The starting design was a nanobody modelled against an S24 family peptidase from an unclassified Paenibacillus, with all three CDR loops on the target. Every structure and binding effect described here came from computation rather than experiment.

Target sequence: MPCNSPFLKILYQIISSWRRNMGKFSYRATDNSMSGDRIYIGDVLIIEETQSYLPNEICAIANQSDISMLEFRRVEETETGHRLKASNIEIKEEIREHVIIVGRVVMAYRTP

Starting nanobody, numbered sequentially rather than by an antibody scheme: EVQLVESGGGLVQAGGSLRLSCVASGIIGPPIAMAWYRQPPGNERDWVATIFRDSTDYADSVKGRFTVSRDNAKNTLYLQMNSLEPEDTATYYCWDKFLQIWGQGTLVTVSS

This is the structural model for those sequences.
């Protein structure tokens, strides 16, 4: 297995970038994936940095191609990867082998 | 309410230096993903530099001349501009990627 593969470098950069701060940060939702939880586009989400999660928590997941883009799903481990569940009924659940969890949503609010 | 306010622009001779500031207010936690853009007169807004936590990246046209940095205690993003050229003349904007907000801009004019 090549030690310098582009995937391994990207994953290392993401881990290094996210692991150092175990605080909270703000992120504006860019889609309605969690509308079943009353989270809509434009809402400001407060995210607690963590890689640990429970099945009922809404996780912030970093995009592997752009680690500054986040998506929000509930996450369950499976034999082959992770089951990602949106609360928007129009978005089908997905199984994904690799998931980069950067935090969990602890609050959401709507700006006027 | 989250706001970004740029300052430090002005008139400078070619070869000179300026330091721009962008002060963020009303955010919870430190700003994570921020960028500088510039809009030359009569042209579209161009990317200049990005900072994501401890990582930085620059447009080819400014590498080696511009340095982005920040002071998390003051929620302030800086752009140090050295060896300025007339082609650097533009309105410079600060942008917060996570919150998707722009500052008002600060004008930099580089005379020959």
């Amino acid at each position: 297995m090549p030690c310098n593969s582009p995937f391994l470098k990207i994953l290392y950069q993401i881990i290094s970038s996210w692991r150092r701060n175990m605080g909270k940060f703000s992120y504006r939702a860019t889609d309605n994936s969690m509308s079943g939880d009353r989270i809509y586009i434009g809402d400001v989400l407060i995210i607690e940095e963590t890689q640990s999660y429970l099945p009922n928590e809404i996780c912030a997941i970093a995009n592997q191609s752009d680690i500054s883009m986040l998506e929000f799903r509930r996450v369950e481990e499976t034999e082959t990867g992770h089951r990602l569940k949106a609360s928007n009924i129009e978005i089908k659940e997905e199984i994904r082998e690799h998931v980069i969890i950067v935090g969990r949503v602890v609050m959401a609010y709507r700006t006027p | 309410e989250v706001q970004l306010v740029e300052s430090g622009g002005g008139l400078v001779q070619a070869g000179g230096s300026l330091r721009l500031s962008c002060v963020a207010s009303g955010i919870i936690g430190p700003p994570i993903a921020m960028a500088w853009y510039r809009q030359p007169p009569g042209n579209e807004r161009d990317w200049v530099a990005t900072i994501f936590r401890d990582s930085t990246d620059y447009a080819d046209s400014v590498k080696g001349r511009f340095t982005v940095s920040r002071d998390n205690a003051k929620n302030t993003l800086y752009l140090q501009m050295n060896s300025l050229e007339p082609e650097d003349t533009a309105t410079y904007y600060c942008w917060d990627k996570f919150l998707q907000i722009w500052g008002q801009g600060t004008l930099v004019t580089v005379s020959s």

In CDR1, Ile28 and Ile32 lay against the target's strands. In CDR2, Phe52 and Arg53 covered a target helix at Ser17 and Trp18. In CDR3, Phe98 sat among target Trp18, Phe25 and Tyr27, flanked by Lys97 and Leu99. Each step altered the incumbent, the best design so far, and only improvements were carried forward.

Step 1 changed Lys97 to Leu, replacing a salt bridge to target Asp66 and a hydrogen bond to Ser68. Predicted affinity decreased. The leucine only grazed Ser68, the nanobody shifted, and its Phe52 and Phe98 left that serine. The lost polar contacts apparently went uncompensated.

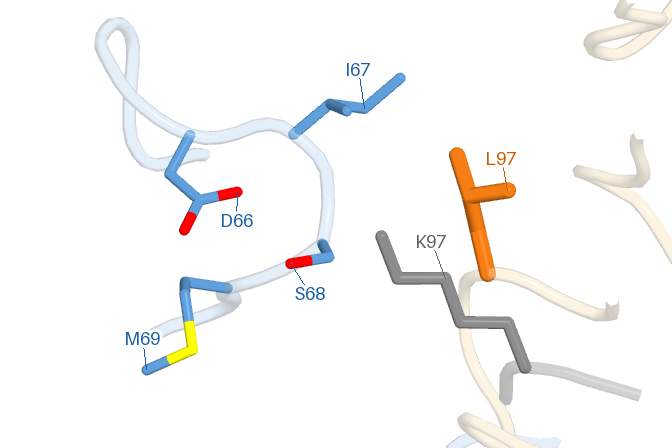
Lys97 to Leu beside target Asp66 and Ser68, with the old side chain gray, the new one orange and target residues blue. These views use one predicted model apiece and draw its polar contacts as dashes; only those that persist from model to model count as bonds in the text.

Step 2 changed Ile28 to Phe, at a position touching target Ile46 and hydrogen bonding through its backbone to Ser26. Predicted affinity held steady. The ring reached target Lys24 and the backbone gained another bond to Ser26, to little apparent effect.

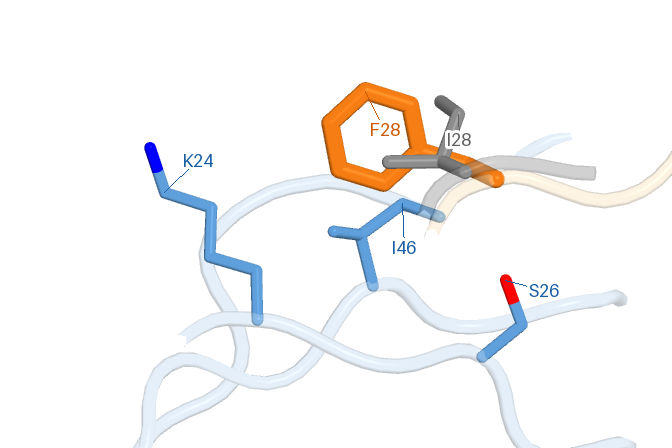
Ile28 to Phe near target Lys24, Ser26 and Ile46.

Step 3 combined Ala33 to Ser with Phe98 to Trp. The alanine had brushed target Ser68, while the phenylalanine met Ser68 and the three aromatics. The variant was expected to be a weaker binder. Ser33 remained peripheral, and Trp98 reached target Leu70 but lost Trp18. The nanobody shifted and shed CDR1 and CDR2 contacts, perhaps to accommodate the larger ring, though neither substitution was tried alone.

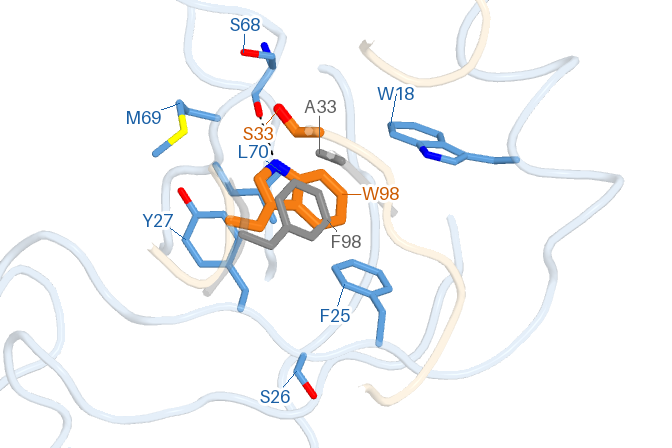
Phe98 to Trp and Ala33 to Ser near target Trp18, Phe25, Tyr27 and Ser68.

Step 4 tried Ile28 to Met, again beside target Ser26 and Ile46. Binding was predicted to stay about the same. Methionine kept both contacts and added a backbone bond to Ser26, suggesting that several hydrophobic shapes fitted here.

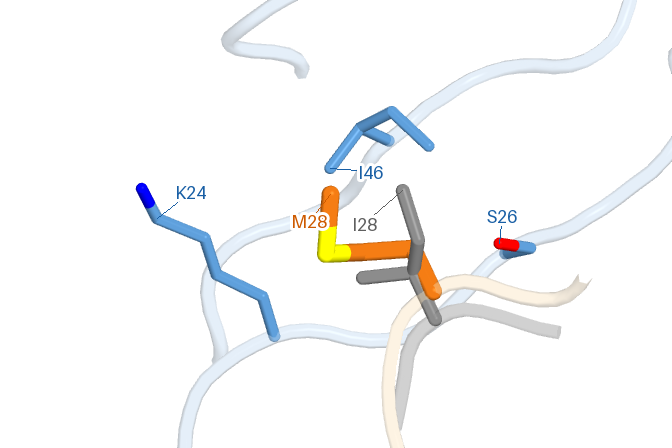
Ile28 to Met near target Ser26 and Ile46.

Step 5 paired Ile28 to Asn, beside target Ile46, with Leu99 to Ile. The leucine had rested on target Ser26 and Tyr27, its backbone bonded to Arg28. Predicted affinity decreased sharply, and no reliable pose emerged. Polarity at 28 or branching near the backbone at 99 might have disturbed the strand contacts, but the two could not be separated.

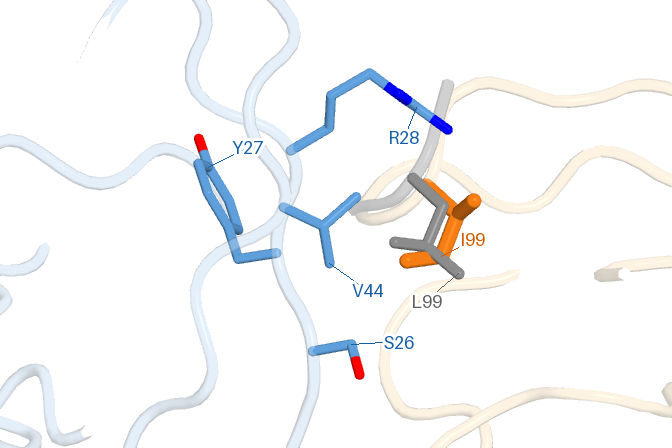
Leu99 to Ile near target Ser26, Tyr27 and Arg28.

Step 6 changed Lys97 to Arg, opposite target Asp66 and Ser68. Predicted affinity was essentially unchanged. Arginine preserved the salt bridge and hydrogen bond, so one positive side chain seemingly stood in for the other.

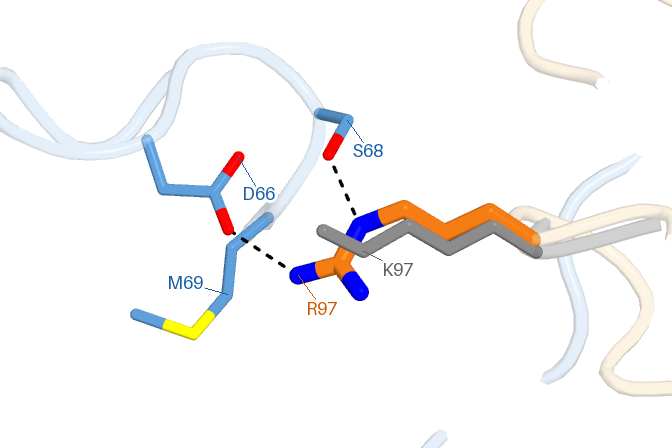
Lys97 to Arg beside target Asp66 and Ser68.

Step 7 changed Ile32 to Leu, where the binder leaned on target Phe25. The result was expected to bind about equally well. Leucine kept Phe25 and added target Met22, consistent with an easy exchange between similar hydrophobic residues.

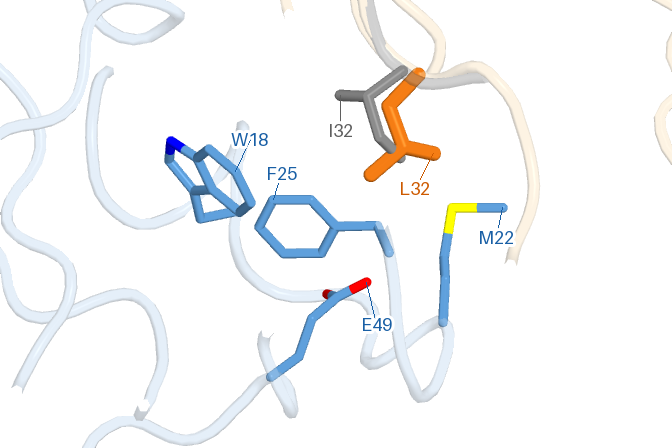
Ile32 to Leu near target Met22 and Phe25.

Step 8 changed Ile101 to Leu, at a CDR3 position that skimmed target Arg28. Predicted affinity stayed level. Leucine made no lasting contact, so this position probably lay at the margin of the interface.

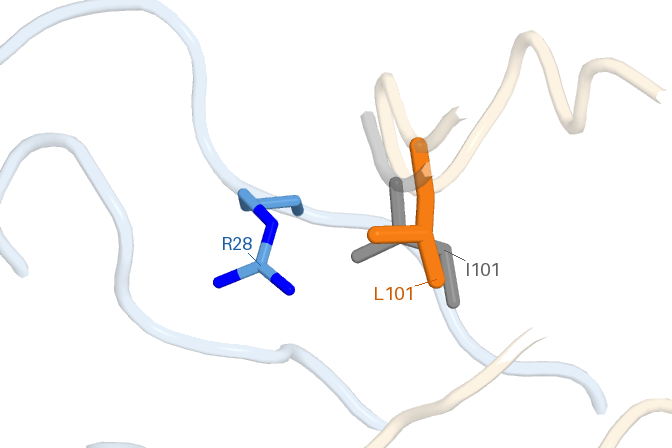
Ile101 to Leu near target Arg28.

Step 9 changed Gly29 to Thr in CDR1, where glycine had scarcely reached target Lys24. The substitution was predicted to strengthen binding and joined the incumbent. Threonine nestled against target Lys24, Phe25 and Ile46 and hydrogen bonded to both backbone and side chain of Ser26. Neighbouring Ile28 gave up its own Ser26 bond and met target Tyr109. With a methyl and a hydroxyl, threonine likely suited this partly hydrophobic, partly polar strand surface.

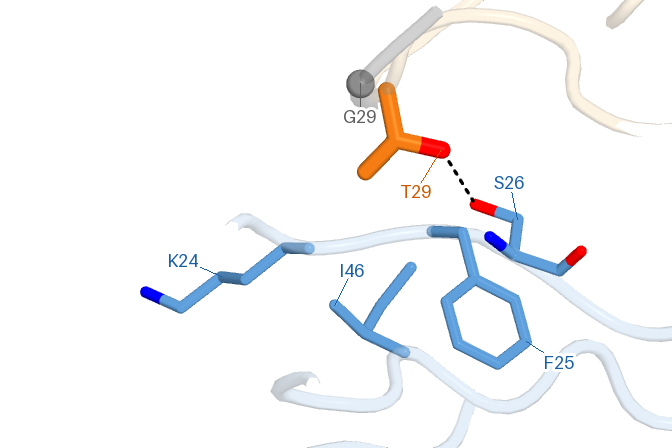
Gly29 to Thr near target Lys24, Phe25, Ser26 and Ile46.

Step 10 changed Ser55 to Ala, at a CDR2 position with no persistent contact. Predicted affinity hardly moved. Alanine met Ile10 and Gln13 of the target, but perhaps buried too little surface to matter.

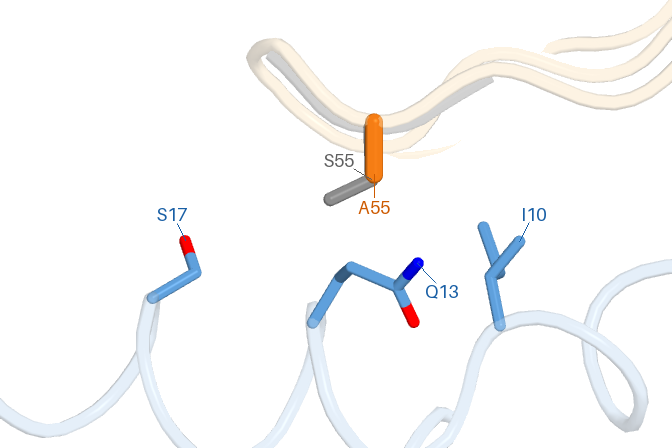
Ser55 to Ala near target Ile10 and Gln13.

Step 11 repeated Lys97 to Leu with Thr29 present, the lysine still engaging target Asp66 and Ser68. This was predicted to weaken binding. Leucine now lay against target Phe7 and Ser68, but the salt bridge was gone and binder Phe52 and Phe98 again left Ser68, losses that presumably outweighed the new packing.

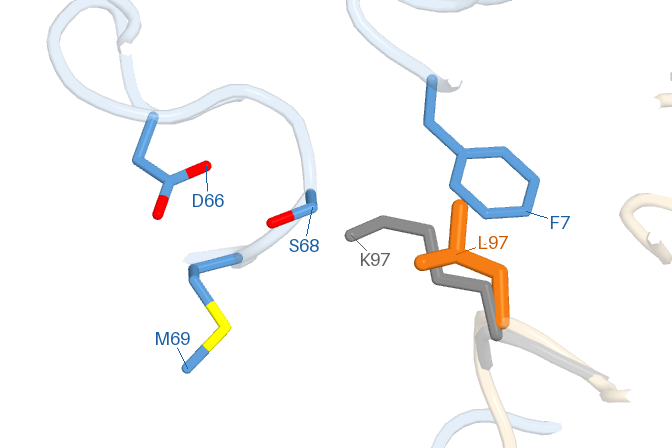
Lys97 to Leu near target Phe7, Asp66 and Ser68.

Step 12 combined Thr29 to Ser with Asp57 to His. The threonine had touched target Lys24, Phe25, Ser26 and Ile46, while the aspartate had no stable partner. Predicted affinity decreased. Ser29 kept both hydrogen bonds but lost Lys24 and Ile46, and His57 stayed unengaged. That pointed to the missing methyl, without ruling out the histidine.

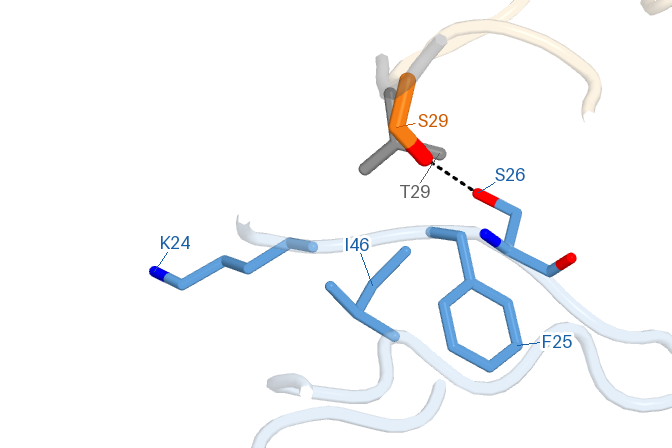
Thr29 to Ser near target Lys24, Ser26 and Ile46.

Step 13 made two substitutions, Phe52 to Tyr and Gln100 to Lys. The ring had pressed on target Trp18 and Ser68, and the glutamine had brushed Arg28 and Thr30. The variant was expected to be a much weaker binder and could not be placed with confidence. A hydroxyl may have been hard to bury beside Trp18, but the lysine could also have been responsible.

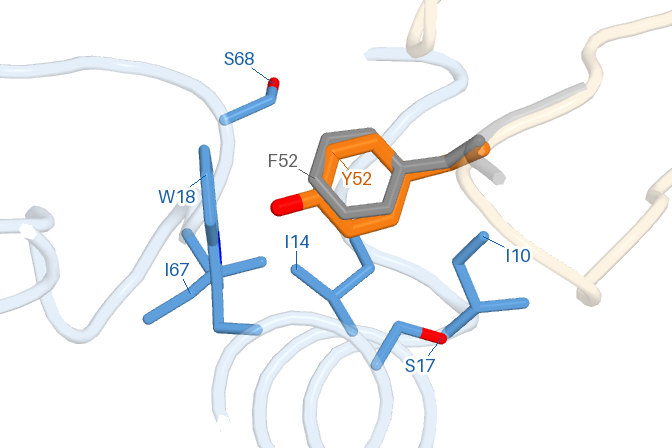
Phe52 to Tyr, overlaid on the incumbent's pose, near target Trp18 and Ser68.

Step 14 paired Lys97 to Leu with Gln100 to Arg. The lysine had engaged target Asp66 and Ser68, while the glutamine lay loosely by Arg28 and Thr30. Predicted affinity increased, and both substitutions entered the incumbent. Leu97 contacted target Phe7, Ile67 and Ser68, while Arg100 lay on Thr30 and hydrogen bonded to the Ser68 backbone. Since leucine alone had been unfavorable on the same incumbent, arginine made the difference, possibly by securing the target loop beside Leu97. Whether it needed the leucine was untested.

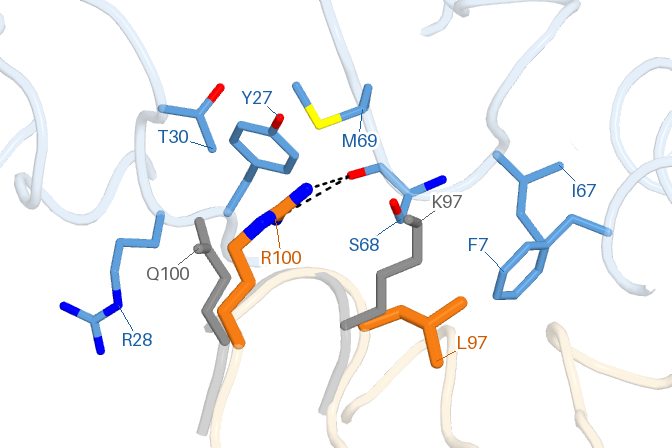
Lys97 to Leu and Gln100 to Arg near target Phe7, Thr30, Ile67 and Ser68.

Step 15 changed Arg100 to Ile, replacing the residue that spanned target Thr30 and Ser68. Binding was predicted to weaken greatly, with no dependable pose. An isoleucine side chain could not supply the hydrogen bond to Ser68, a plausible cause.

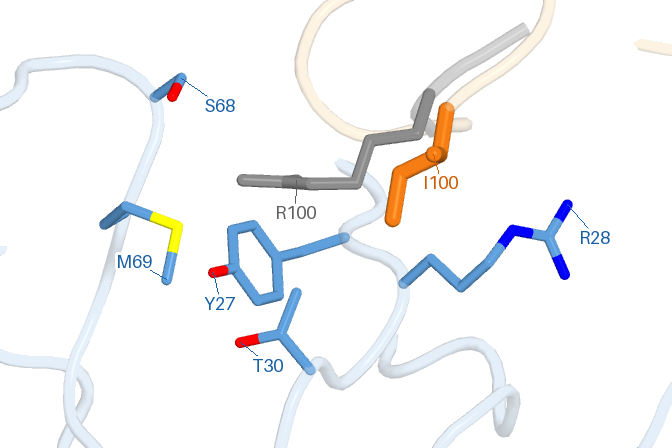
Arg100 to Ile, overlaid on the incumbent's pose, near target Thr30 and Ser68.

Step 16 changed Leu99 to Glu, along the target strand at Ser26, Tyr27 and Arg28. A large decrease in predicted affinity followed, and the nanobody's placement became uncertain. Burying a charge where leucine had lain against Tyr27 was probably costly.

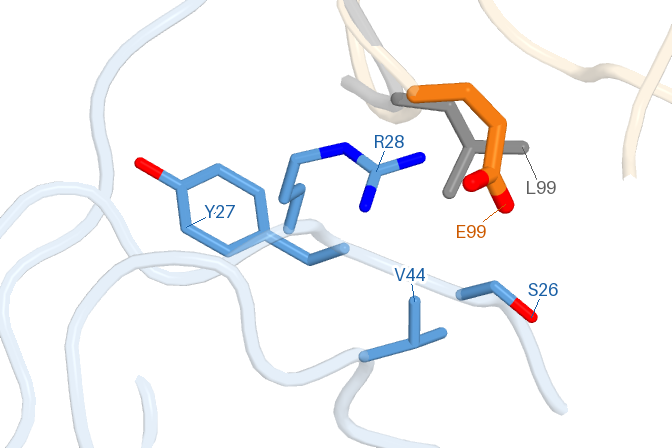
Leu99 to Glu, overlaid on the incumbent's pose, near target Ser26, Tyr27 and Val44.

Step 17 changed Ile32 to Ser, at a position now touching target Trp18 and Phe25. Predicted affinity remained similar. Serine made only glancing contact with Phe25, while CDR2 contacts rearranged, including a salt bridge from Asp54 to target Arg20 that may have offset the loss.

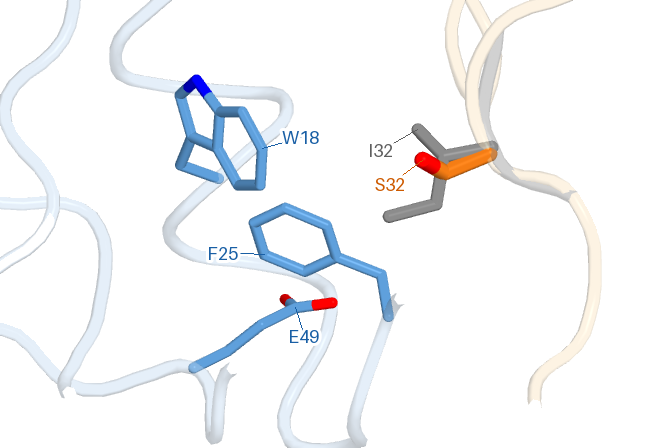
Ile32 to Ser near target Trp18 and Phe25.

Step 18 changed Ser55 to Ile, where the serine had come to hydrogen bond with target Gln13. The variant was expected to be a stronger binder and became the incumbent. Isoleucine gave up that bond but covered target Ile10, Gln13 and Ile14. Its bulk likely filled a hydrophobic patch that alanine, in an earlier design, had only partly reached.

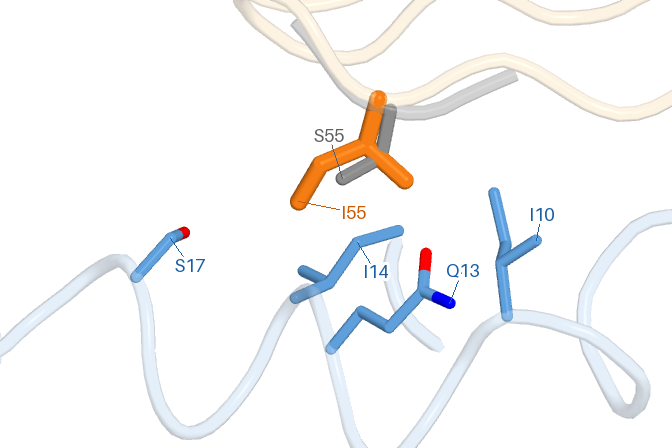
Ser55 to Ile near target Ile10, Gln13 and Ile14.

Step 19 combined Ile32 to Thr, beside target Trp18 and Phe25, with Ile101 to Leu, at the edge of target Arg28. Predicted affinity decreased. Thr32 only skimmed Phe25, Leu101 found no regular partner, and binder Ile55 and Leu99 lost target Ile14 and Tyr27 respectively. Earlier single substitutions at both positions had been neutral, so the contacts did not settle the cause.

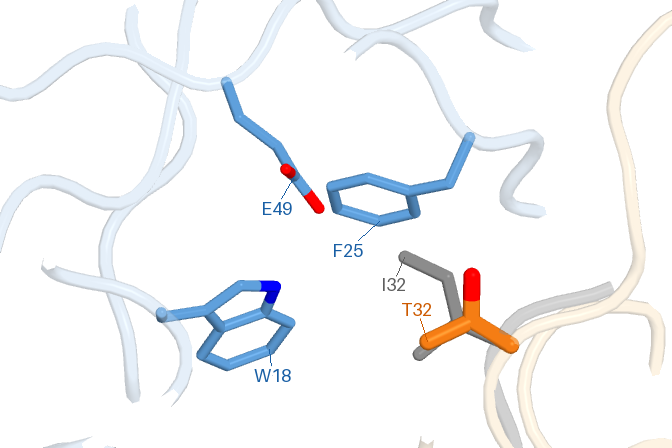
Ile32 to Thr near target Trp18 and Phe25.

The best design overall came from step 18 and carried Gly29 to Thr, Ser55 to Ile, Lys97 to Leu and Gln100 to Arg. It was predicted to bind far more strongly than the start, through a confidently modelled interface.

Its sequence: EVQLVESGGGLVQAGGSLRLSCVASGIITPPIAMAWYRQPPGNERDWVATIFRDITDYADSVKGRFTVSRDNAKNTLYLQMNSLEPEDTATYYCWDLFLRIWGQGTLVTVSS

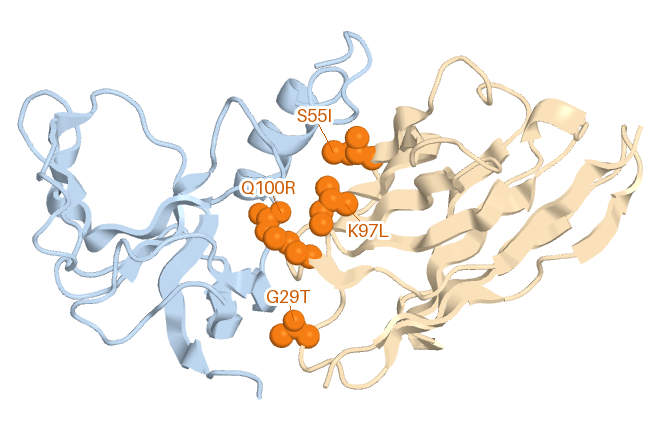
The final complex, with the target pale blue, the binder pale orange and the substituted side chains as orange spheres.

The predictions favored a binder that gripped the target's strands with Thr29, offering both packing and hydrogen bonds, and with hydrophobic Phe98 and Leu99, whose backbones bonded to target Arg28. Along the target helix they favored a sizeable aliphatic residue at binder position 55, beside the retained Phe52 and Arg53. The target's Ser68 loop seemed to want a long, positive partner, either Lys or Arg at 97 or, better, Arg100 alongside Leu97. Binder position 28 accepted other large hydrophobic residues, and 32 and 101 tolerated the single substitutions tried. The predictions argued against Glu99, Ile100, and Leu97 without Arg100. Asn28, Ser29, Thr32, Tyr52, Trp98 and Ile99 also warranted caution, though each appeared only in an unfavorable pair.